Designing a minibinder for very short patch repair endonuclease

A tryptophan in a loop, with a phenylalanine on one side and a histidine on the other, marks the site considered here. It belongs to the target, very short patch repair endonuclease from Alphaproteobacteria, and the binder is a 67-residue miniprotein. Every structure and every change in binding described below is a computer prediction, with no laboratory measurement behind it.

Target sequence: MVDIVSPEKRSKMMAGISGKNTKPELIVRRILHSQGFRYRLHDKSLPGKPDIVLRKWNKVILVDGCFWHGHKDCAIFRLPKSRTEFWQAKIQNNIQRDQANIKLLVSEGWGIIRIWECATKGKTRISPQTMAEILKKSVTKNQAFAEVRGGPETIRT

Starting binder sequence: QISKKDFVVPYEINGYAFQVDVWFGEIEATLSDDKYVEEFNKGLTDEEIEEKKKEAKEIAIEEFKND

The predicted pose of the binder on its target:
Amino acid sequence: MVDIVSPEKRSKMMAGISGKNTKPELIVRRILHSQGFRYRLHDKSLPGKPDIVLRKWNKVILVDGCFWHGHKDCAIFRLPKSRTEFWQAKIQNNIQRDQANIKLLVSEGWGIIRIWECATKGKTRISPQTMAEILKKSVTKNQAFAEVRGGPETIRT
Amino acid sequence: QISKKDFVVPYEINGYAFQVDVWFGEIEATLSDDKYVEEFNKGLTDEEIEEKKKEAKEIAIEEFKND
Repeated sequence: MVDIVSPEKRSKMMAGISGKNTKPELIVRRILHSQGFRYRLHDKSLPGKPDIVLRKWNKVILVDGCFWHGHKDCAIFRLPKSRTEFWQAKIQNNIQRDQANIKLLVSEGWGIIRIWECATKGKTRISPQTMAEILKKSVTKNQAFAEVRGGPETIRT
Repeated sequence: QISKKDFVVPYEINGYAFQVDVWFGEIEATLSDDKYVEEFNKGLTDEEIEEKKKEAKEIAIEEFKND
């Protein structure tokens, strides 16, 4: 008669209680899974240990936090007001590491899809349906680099 | 309410790297698990993580209360 709480429902309730329930990487992984894509995670054998690797399509997906990866012109990331110079230097180093890793991945023949955190949450987020369409197209399209962000211009190539 | 704007900001507290998220006026803190966090977050217990999440949120509230 009354179904109080199933295990799956309780798990979703607990995720909502945390307030941060779904990390950007998990959002992307769930969409890919729902579309029938197979992938590997955090492949240590590739430059930069990319988050998601789709070997059938020769694609890597980088799901990058906007602060940690220094997303240019991002509406959501902020530098702390304390130790600002420390964080600026750390972000600059991370940007340089990303650029080097992306170049290596491209030189090895990988196509790259970069998904910024701002595309997955907050007021700038892309709906799951739209993200699914973008991911399906980007994974199956022959291109070296695609970038997805939140806000008015969601896709760059 | 901390801010009308959505934002993310990191803090380092005693070698622990946190990200504070503000979405739709809600504030949350998580231990960062970014691939570039390798020099942080060593030797953590769950209790220490929760204590530092609270501290990170308090710092963000103070720093951005007028944004």

That tryptophan is target W68. In the starting model, binder strand 2 and the loop from S32 to F40 gather around it, strand 1 runs beside target I76 to P80, and the end of the binder's helix meets target K81 and S82. Each step is compared with the parent sequence, meaning the best design so far.

Is Y36->R likely to make the binder stickier toward the target? No, it is predicted to be less sticky, and the parent stays. In its binder loop, Y36 rests against target H69, N94, R97 and D98 and hydrogen-bonds to D98. Arginine still reaches H69 and N94 and forms a salt bridge with D98, but no longer packs against R97 or D98. Elsewhere, binder K35 gains a salt bridge to target D51, while binder D21 loses one to target K121. A charge pair seems a poor trade for the fit of the ring.

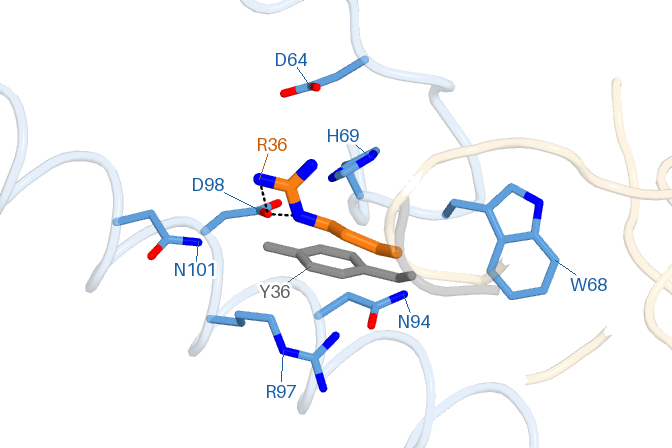
Y36->R is shown near target H69, N94, R97 and D98, with the old side chain gray, the new one orange and target residues blue. The close-ups each come from a single predicted structure, whose polar contacts are dashed; the text follows the consensus of the predictions, so the two can differ.

Is the D34->M variant worse at binding than the parent sequence? Yes, it is predicted to be worse, and it is dropped. Binder D34, in the same loop, lies against target W68 and H69 and hydrogen-bonds to H69. Methionine keeps only the W68 contact. Its neighbors adjust: binder K35 leaves the backbone of target G48 for D51 and H69, and binder Y36 gains a hydrogen bond to target N101. A long, nonpolar side chain may fit this part of the loop awkwardly.

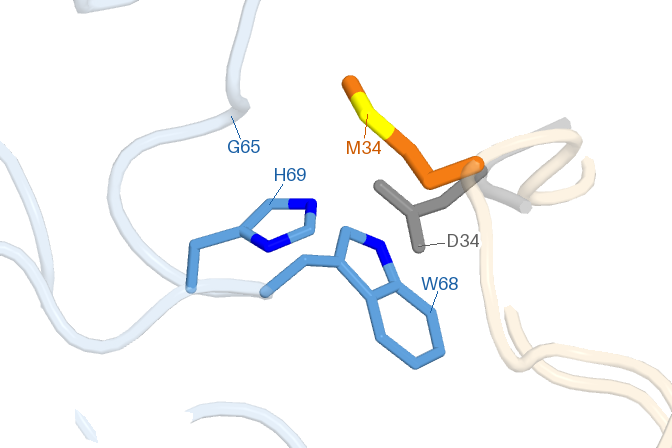
D34->M is shown with target G65, W68 and H69.

Should we expect P10->G to leave binding intact, or change it? The prediction is a large change for the better, and G10 enters the parent sequence. Proline in binder strand 1 sits against target F67, P80 and W87, whereas glycine hardly reaches them. No new contact accounts for the gain. One possibility is that removing the rigid proline ring lets the strand settle more comfortably along the target.

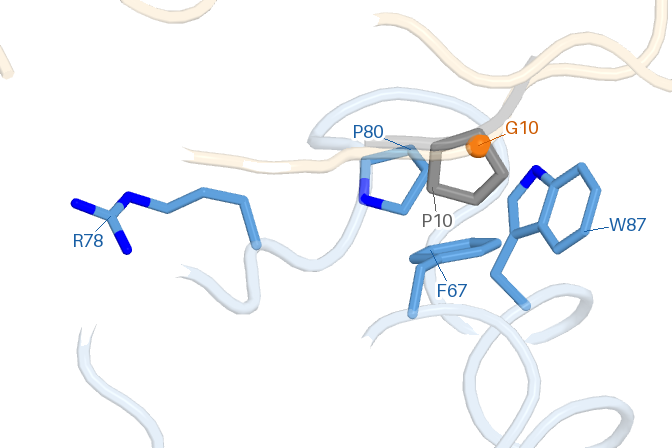
P10->G is shown with target F67, R78, P80 and W87.

With F24->R, is modelled binding tightened or loosened? Seemingly neither, so the parent keeps F24. This binder loop residue leans on target G122 and K123, while arginine finds no lasting partner. The ring's contact apparently contributes little, a reminder that a residue can touch the target without being needed.

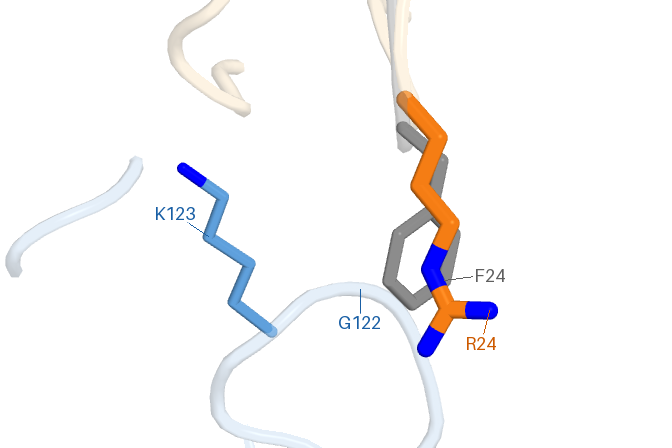
F24->R is shown with target G122 and K123.

Does the E63->Q variant bind less or more avidly than the parent sequence? Far less avidly, by prediction, and it is discarded. Near the end of the binder helix, E63 rests on target K81 and makes hydrogen bonds with K81 and S82, including to their backbone. The glutamine variant cannot be placed reliably on the target, so its contacts are unknown. Since glutamine is nearly the same size but neutral, the result suggests that this target loop favors a carboxylate, a strong acceptor for backbone NH groups.

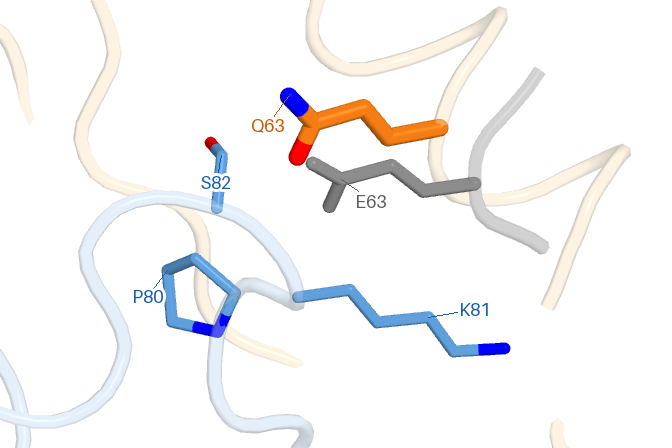
E63->Q is overlaid on the parent's pose, beside target P80, K81 and S82.

What is D34->G likely to do to binding? It is predicted to enhance it, and G34 is carried forward. Glycine gives up the aspartate's contacts with target W68 and H69 and makes no steady ones of its own, while binder F40 comes to rest on W68. Methionine also lost the H69 hydrogen bond and fared worse, so losing that bond cannot alone explain either result. Glycine's flexibility may let the loop arrange itself better around W68.

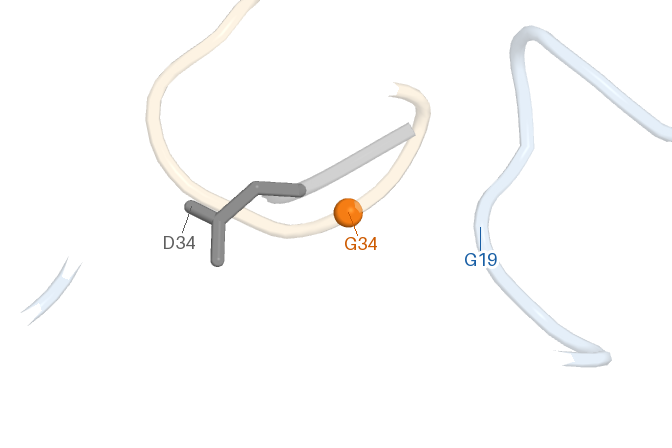
D34->G is shown near target G19, with the earlier binder overlaid on the variant's pose.

Is Y36->H likely to make the binder stickier? No, the prediction is less sticky, so Y36 stays. Histidine keeps a backbone hydrogen bond to target K90 and touches W68, but abandons the tyrosine's place among H69, N94, R97 and D98, along with the hydrogen bond to D98. The salt bridge from binder E38 to target R97 also goes. Taken with the arginine result, this suggests that the spot suits a large ring with a hydroxyl at its tip.

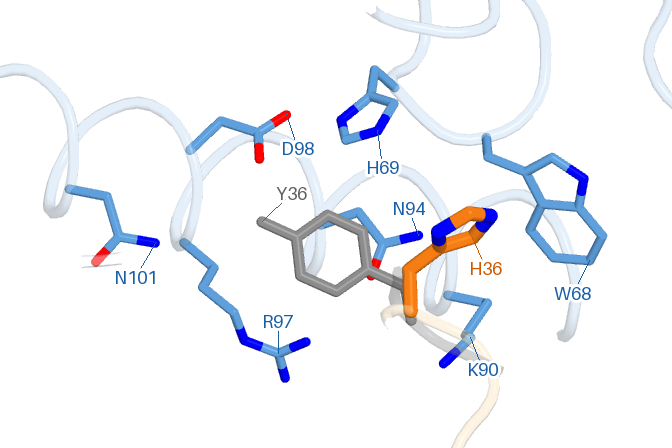
Y36->H is shown with target W68, H69, K90, N94, R97 and D98.

Is the Y11->N variant worse at binding than the parent sequence? Yes, it is computed to be worse, and Y11 remains. Both residues, on binder strand 1, contact target P80, so the identity of the partner does not explain the loss. Aromatic rings often stack well on proline, and a small amide probably offers a poorer surface.

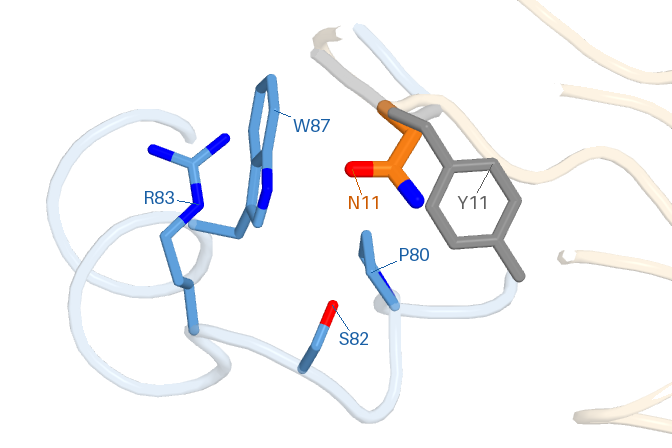
Y11->N is shown with target P80, S82, R83 and W87.

Should we expect V8->K to leave binding intact, or change it? It is predicted to change it for the worse, and it is not kept. Binder V8 pairs its strand backbone with target I76 and R78 and tucks its side chain against C66, F67 and I76. Lysine preserves the pairing and the F67 contact, but trades C66 and I76 for a salt bridge to target E117. Binder Q19 meanwhile moves its hydrogen bond from E117 to W68. This largely nonpolar patch appears to prefer a compact, strand-friendly valine to a new charge pair.

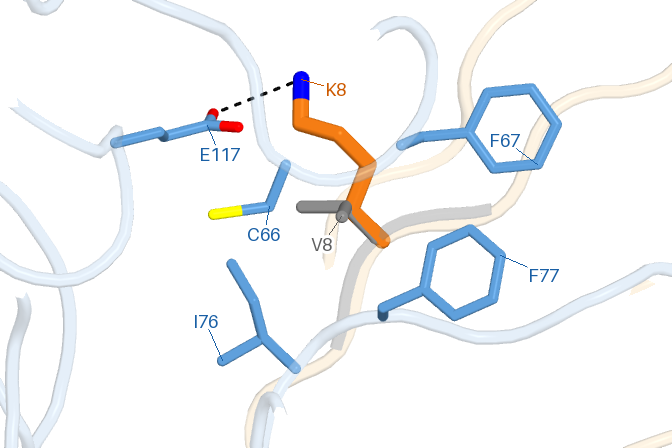
V8->K is shown with target C66, F67, I76, F77 and E117.

With D33->L, is binding tightened or loosened? Loosened, by the look of the prediction, and the parent is unchanged. Binder loop residue D33 has no steady partner in this parent, while leucine reaches target I17 and S18. The added contact does not explain the decline; perhaps aspartate better suits the loop's shape or its exposure to water.

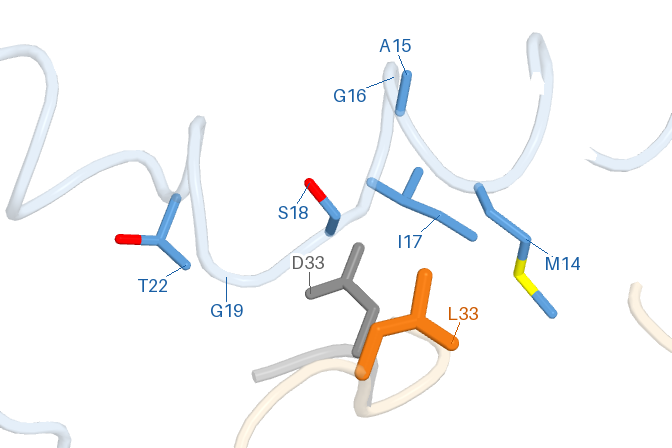
D33->L is shown with target M14 to G19 and T22.

Does the A17->F variant bind less or more avidly than the parent sequence? More avidly, as modelled, and F17 joins the parent. Alanine on binder strand 2 touches only target W68, whereas phenylalanine spans W68, W87 and K90, and binder Q19 gains a hydrogen bond to W68. The binder loop gives up polar links, from K35 to target G48, Y36 to target K90 and E38 to target R97. Setting a ring against both tryptophans plausibly outweighs those losses.

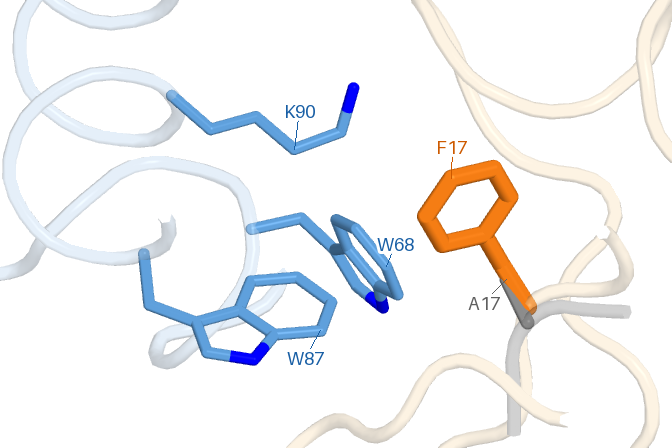
A17->F is shown with target W68, W87 and K90.

What are Y11->N and F17->G together likely to do to binding? They are predicted to diminish it greatly, and neither is kept. Binder N11 still touches target P80 and adds a hydrogen bond to W87, but G17 loses the hold on W68, W87 and K90. Binder W23 also parts from target E117, although binder D21 and K35 regain their links to target K121 and G48. Y11->N alone was already harmful in an earlier parent. Removing the F17 ring probably deepens the damage, but its share is not isolated here.

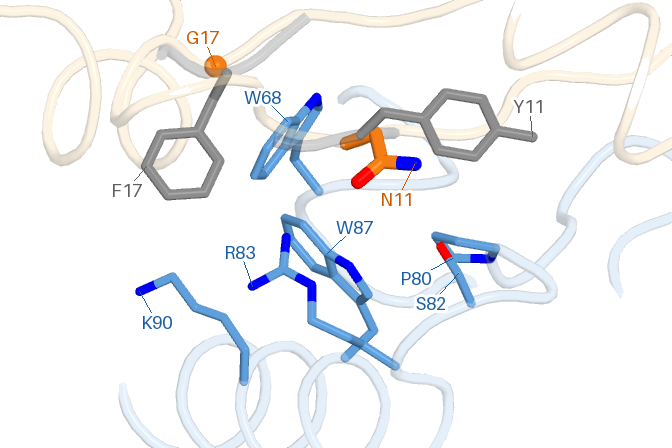
Y11->N and F17->G are shown with target W68, P80, W87 and K90.

Are G10->N and F24->L likely to make the binder stickier? No, the pair is predicted to be less sticky and is set aside. Binder N10 only grazes target F67 and I76, and L24 loses the phenylalanine's contact with G122 and K123. The whole binder shifts: its K4 and D6 lose hydrogen bonds to target K123 and its F7 leaves I76, while its V8 and Q19 meet target K121 and its W23 meets K20. Because position 24 tolerated arginine, crowding at position 10 is the likelier cause, though neither substitution is tested alone.

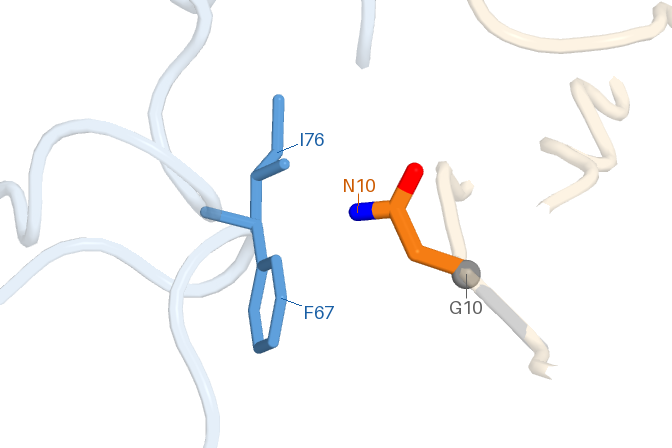
G10->N is shown with target F67 and I76, with the earlier binder overlaid on the variant's pose.

Is the E63->R variant worse at binding than the parent sequence? Yes, it is predicted to be far worse, and E63 stays. The parent's glutamate hydrogen-bonds to the backbone of target K81 and S82, but with arginine no trustworthy arrangement of the complex emerges. A neutral and a positive replacement have now both fared badly, which strengthens the inference that this position needs a negatively charged acceptor.

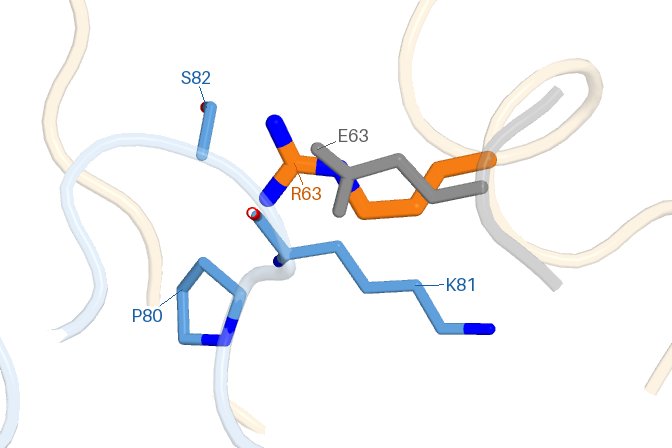
E63->R is overlaid on the parent's pose, beside target P80, K81 and S82.

Should we expect F7->Y to leave binding intact, or change it? Predicted binding is left about intact, and the parent retains F7. On binder strand 1, phenylalanine lies against target I76 and R78, and tyrosine against R78 only. Binder F17 picks up target F86, while binder E12 stops packing against W87 and binder S32 lets go of W68. These rearrangements seem either minor or offsetting, and the hydroxyl brings no evident benefit.

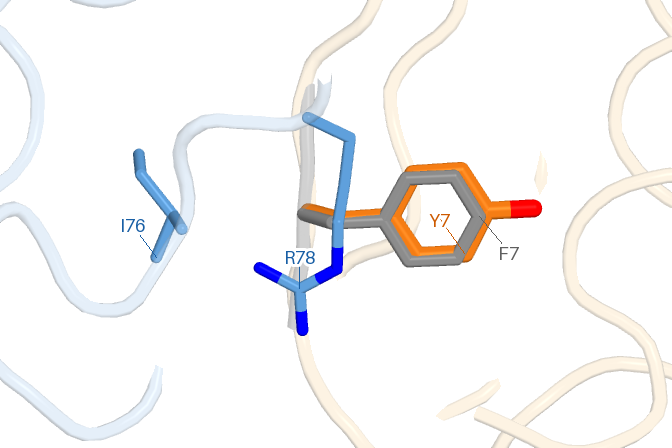
F7->Y is shown with target I76 and R78.

With G34->D and F64->L, is binding tightened or loosened? Tightened, according to the prediction, and both pass into the parent sequence. The restored binder D34 again contacts target W68 and H69 and hydrogen-bonds to H69. In the binder helix, F64 rests on target R78 and K81, whereas leucine merely brushes R78. Binder E63 now packs against target P80, binder Q19 against W68, and binder K35 recovers its bond to the G48 backbone. The smaller leucine may help the helix end settle, but neither substitution can take the credit alone. Glycine beat aspartate at position 34 earlier, so either that preference depends on context or the leucine outweighs it.

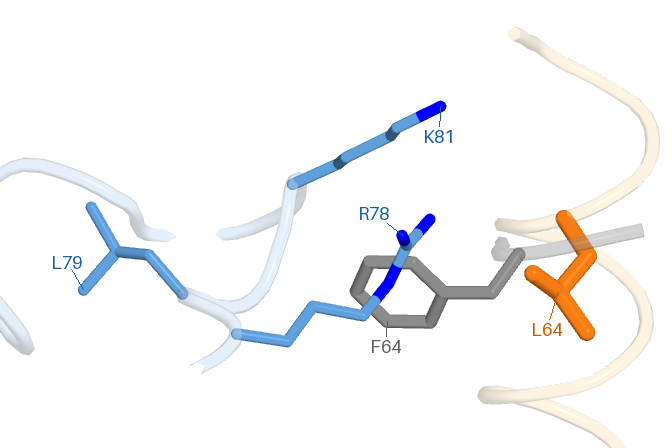
F64->L is shown with target R78, L79 and K81.

Does the F18->E variant bind less or more avidly than the parent sequence? Far less avidly, in the computed comparison, so F18 stays. This residue on binder strand 2 scarcely meets target W68, yet the glutamate variant has no dependable placement on the target. Direct contacts do not explain so large an effect. F18 may support the binder's own fold, which a charge in its place could disturb.

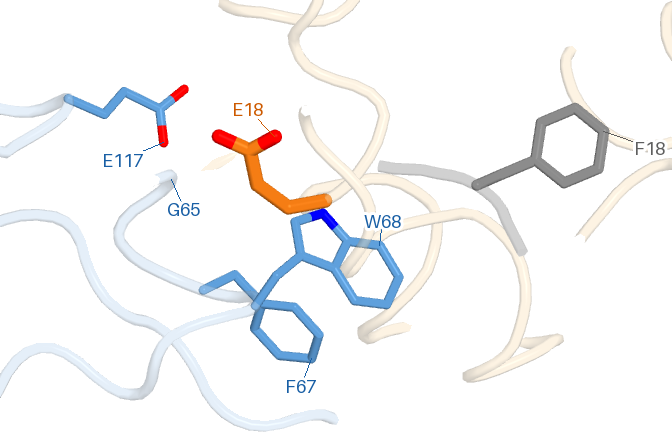
F18->E is overlaid on the parent's pose, near target G65, F67, W68 and E117.

What are G10->A and K35->P likely to do to binding? Likely nothing much, the prediction says, and the parent stands. Alanine in binder strand 1 makes real contact with target F67, W68 and W87, which glycine only skims. Proline in the binder loop loses the hydrogen bond to target G48. Packing also lapses between binder E12 and target W87, binder Q19 and target W68, and binder D34 and target H69. Both substitutions may be harmless, or one may offset the other.

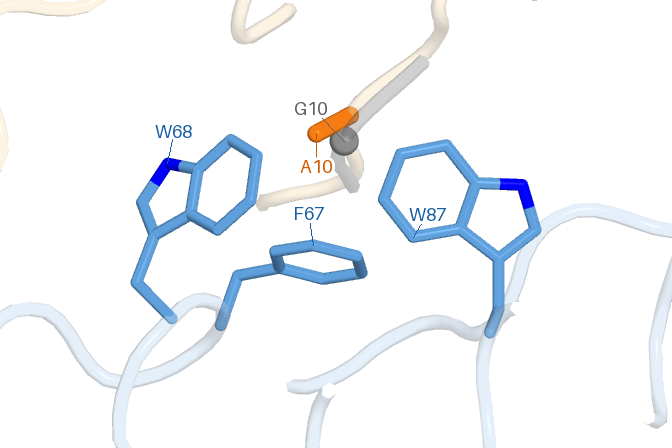
G10->A is shown with target F67, W68 and W87.

The best design overall has this sequence: QISKKDFVVGYEINGYFFQVDVWFGEIEATLSDDKYVEEFNKGLTDEEIEEKKKEAKEIAIEELKND

It differs from the start by P10->G, A17->F and F64->L, with position 34 back at aspartate. Its predicted binding is far better than that of the starting design, and its interface is modelled with confidence.

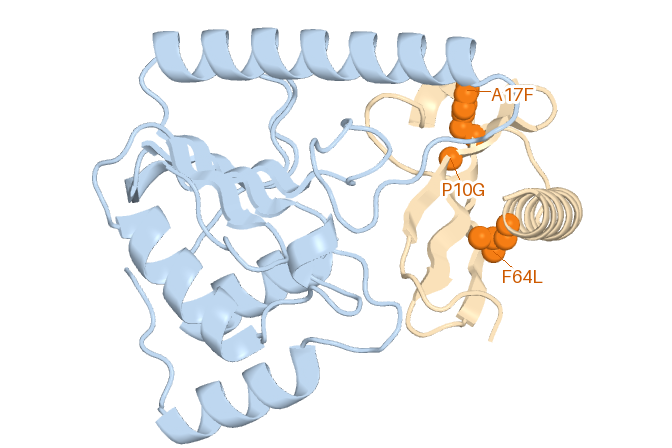
The whole final complex is shown with the target pale blue, the binder pale orange and the side chains that differ from the start as orange spheres.

The predictions favor a binder that pairs a strand with the backbone of target I76 and R78. Along that strand they prefer a compact nonpolar residue at binder position 8, glycine at 10 (alanine may be tolerated) and an aromatic ring at 11 against target P80. They also favor phenylalanine at binder position 17 against target W68 and W87, tyrosine at 36 reaching target D98, and especially glutamate at 63 for the backbone of target K81 and S82. Binder F18 appears important despite its slight contact. Leucine at 64 is supported only in company with aspartate at 34, while positions 7 and 24 allow some latitude.

The predictions argue against proline at binder position 10, methionine at 34, leucine at 33, a negative charge at 18, small residues in place of the rings at 11 and 17, and loss of the carboxylate at 63. At positions 8 and 36, they favor keeping a well-fitted side chain over exchanging it for a salt bridge.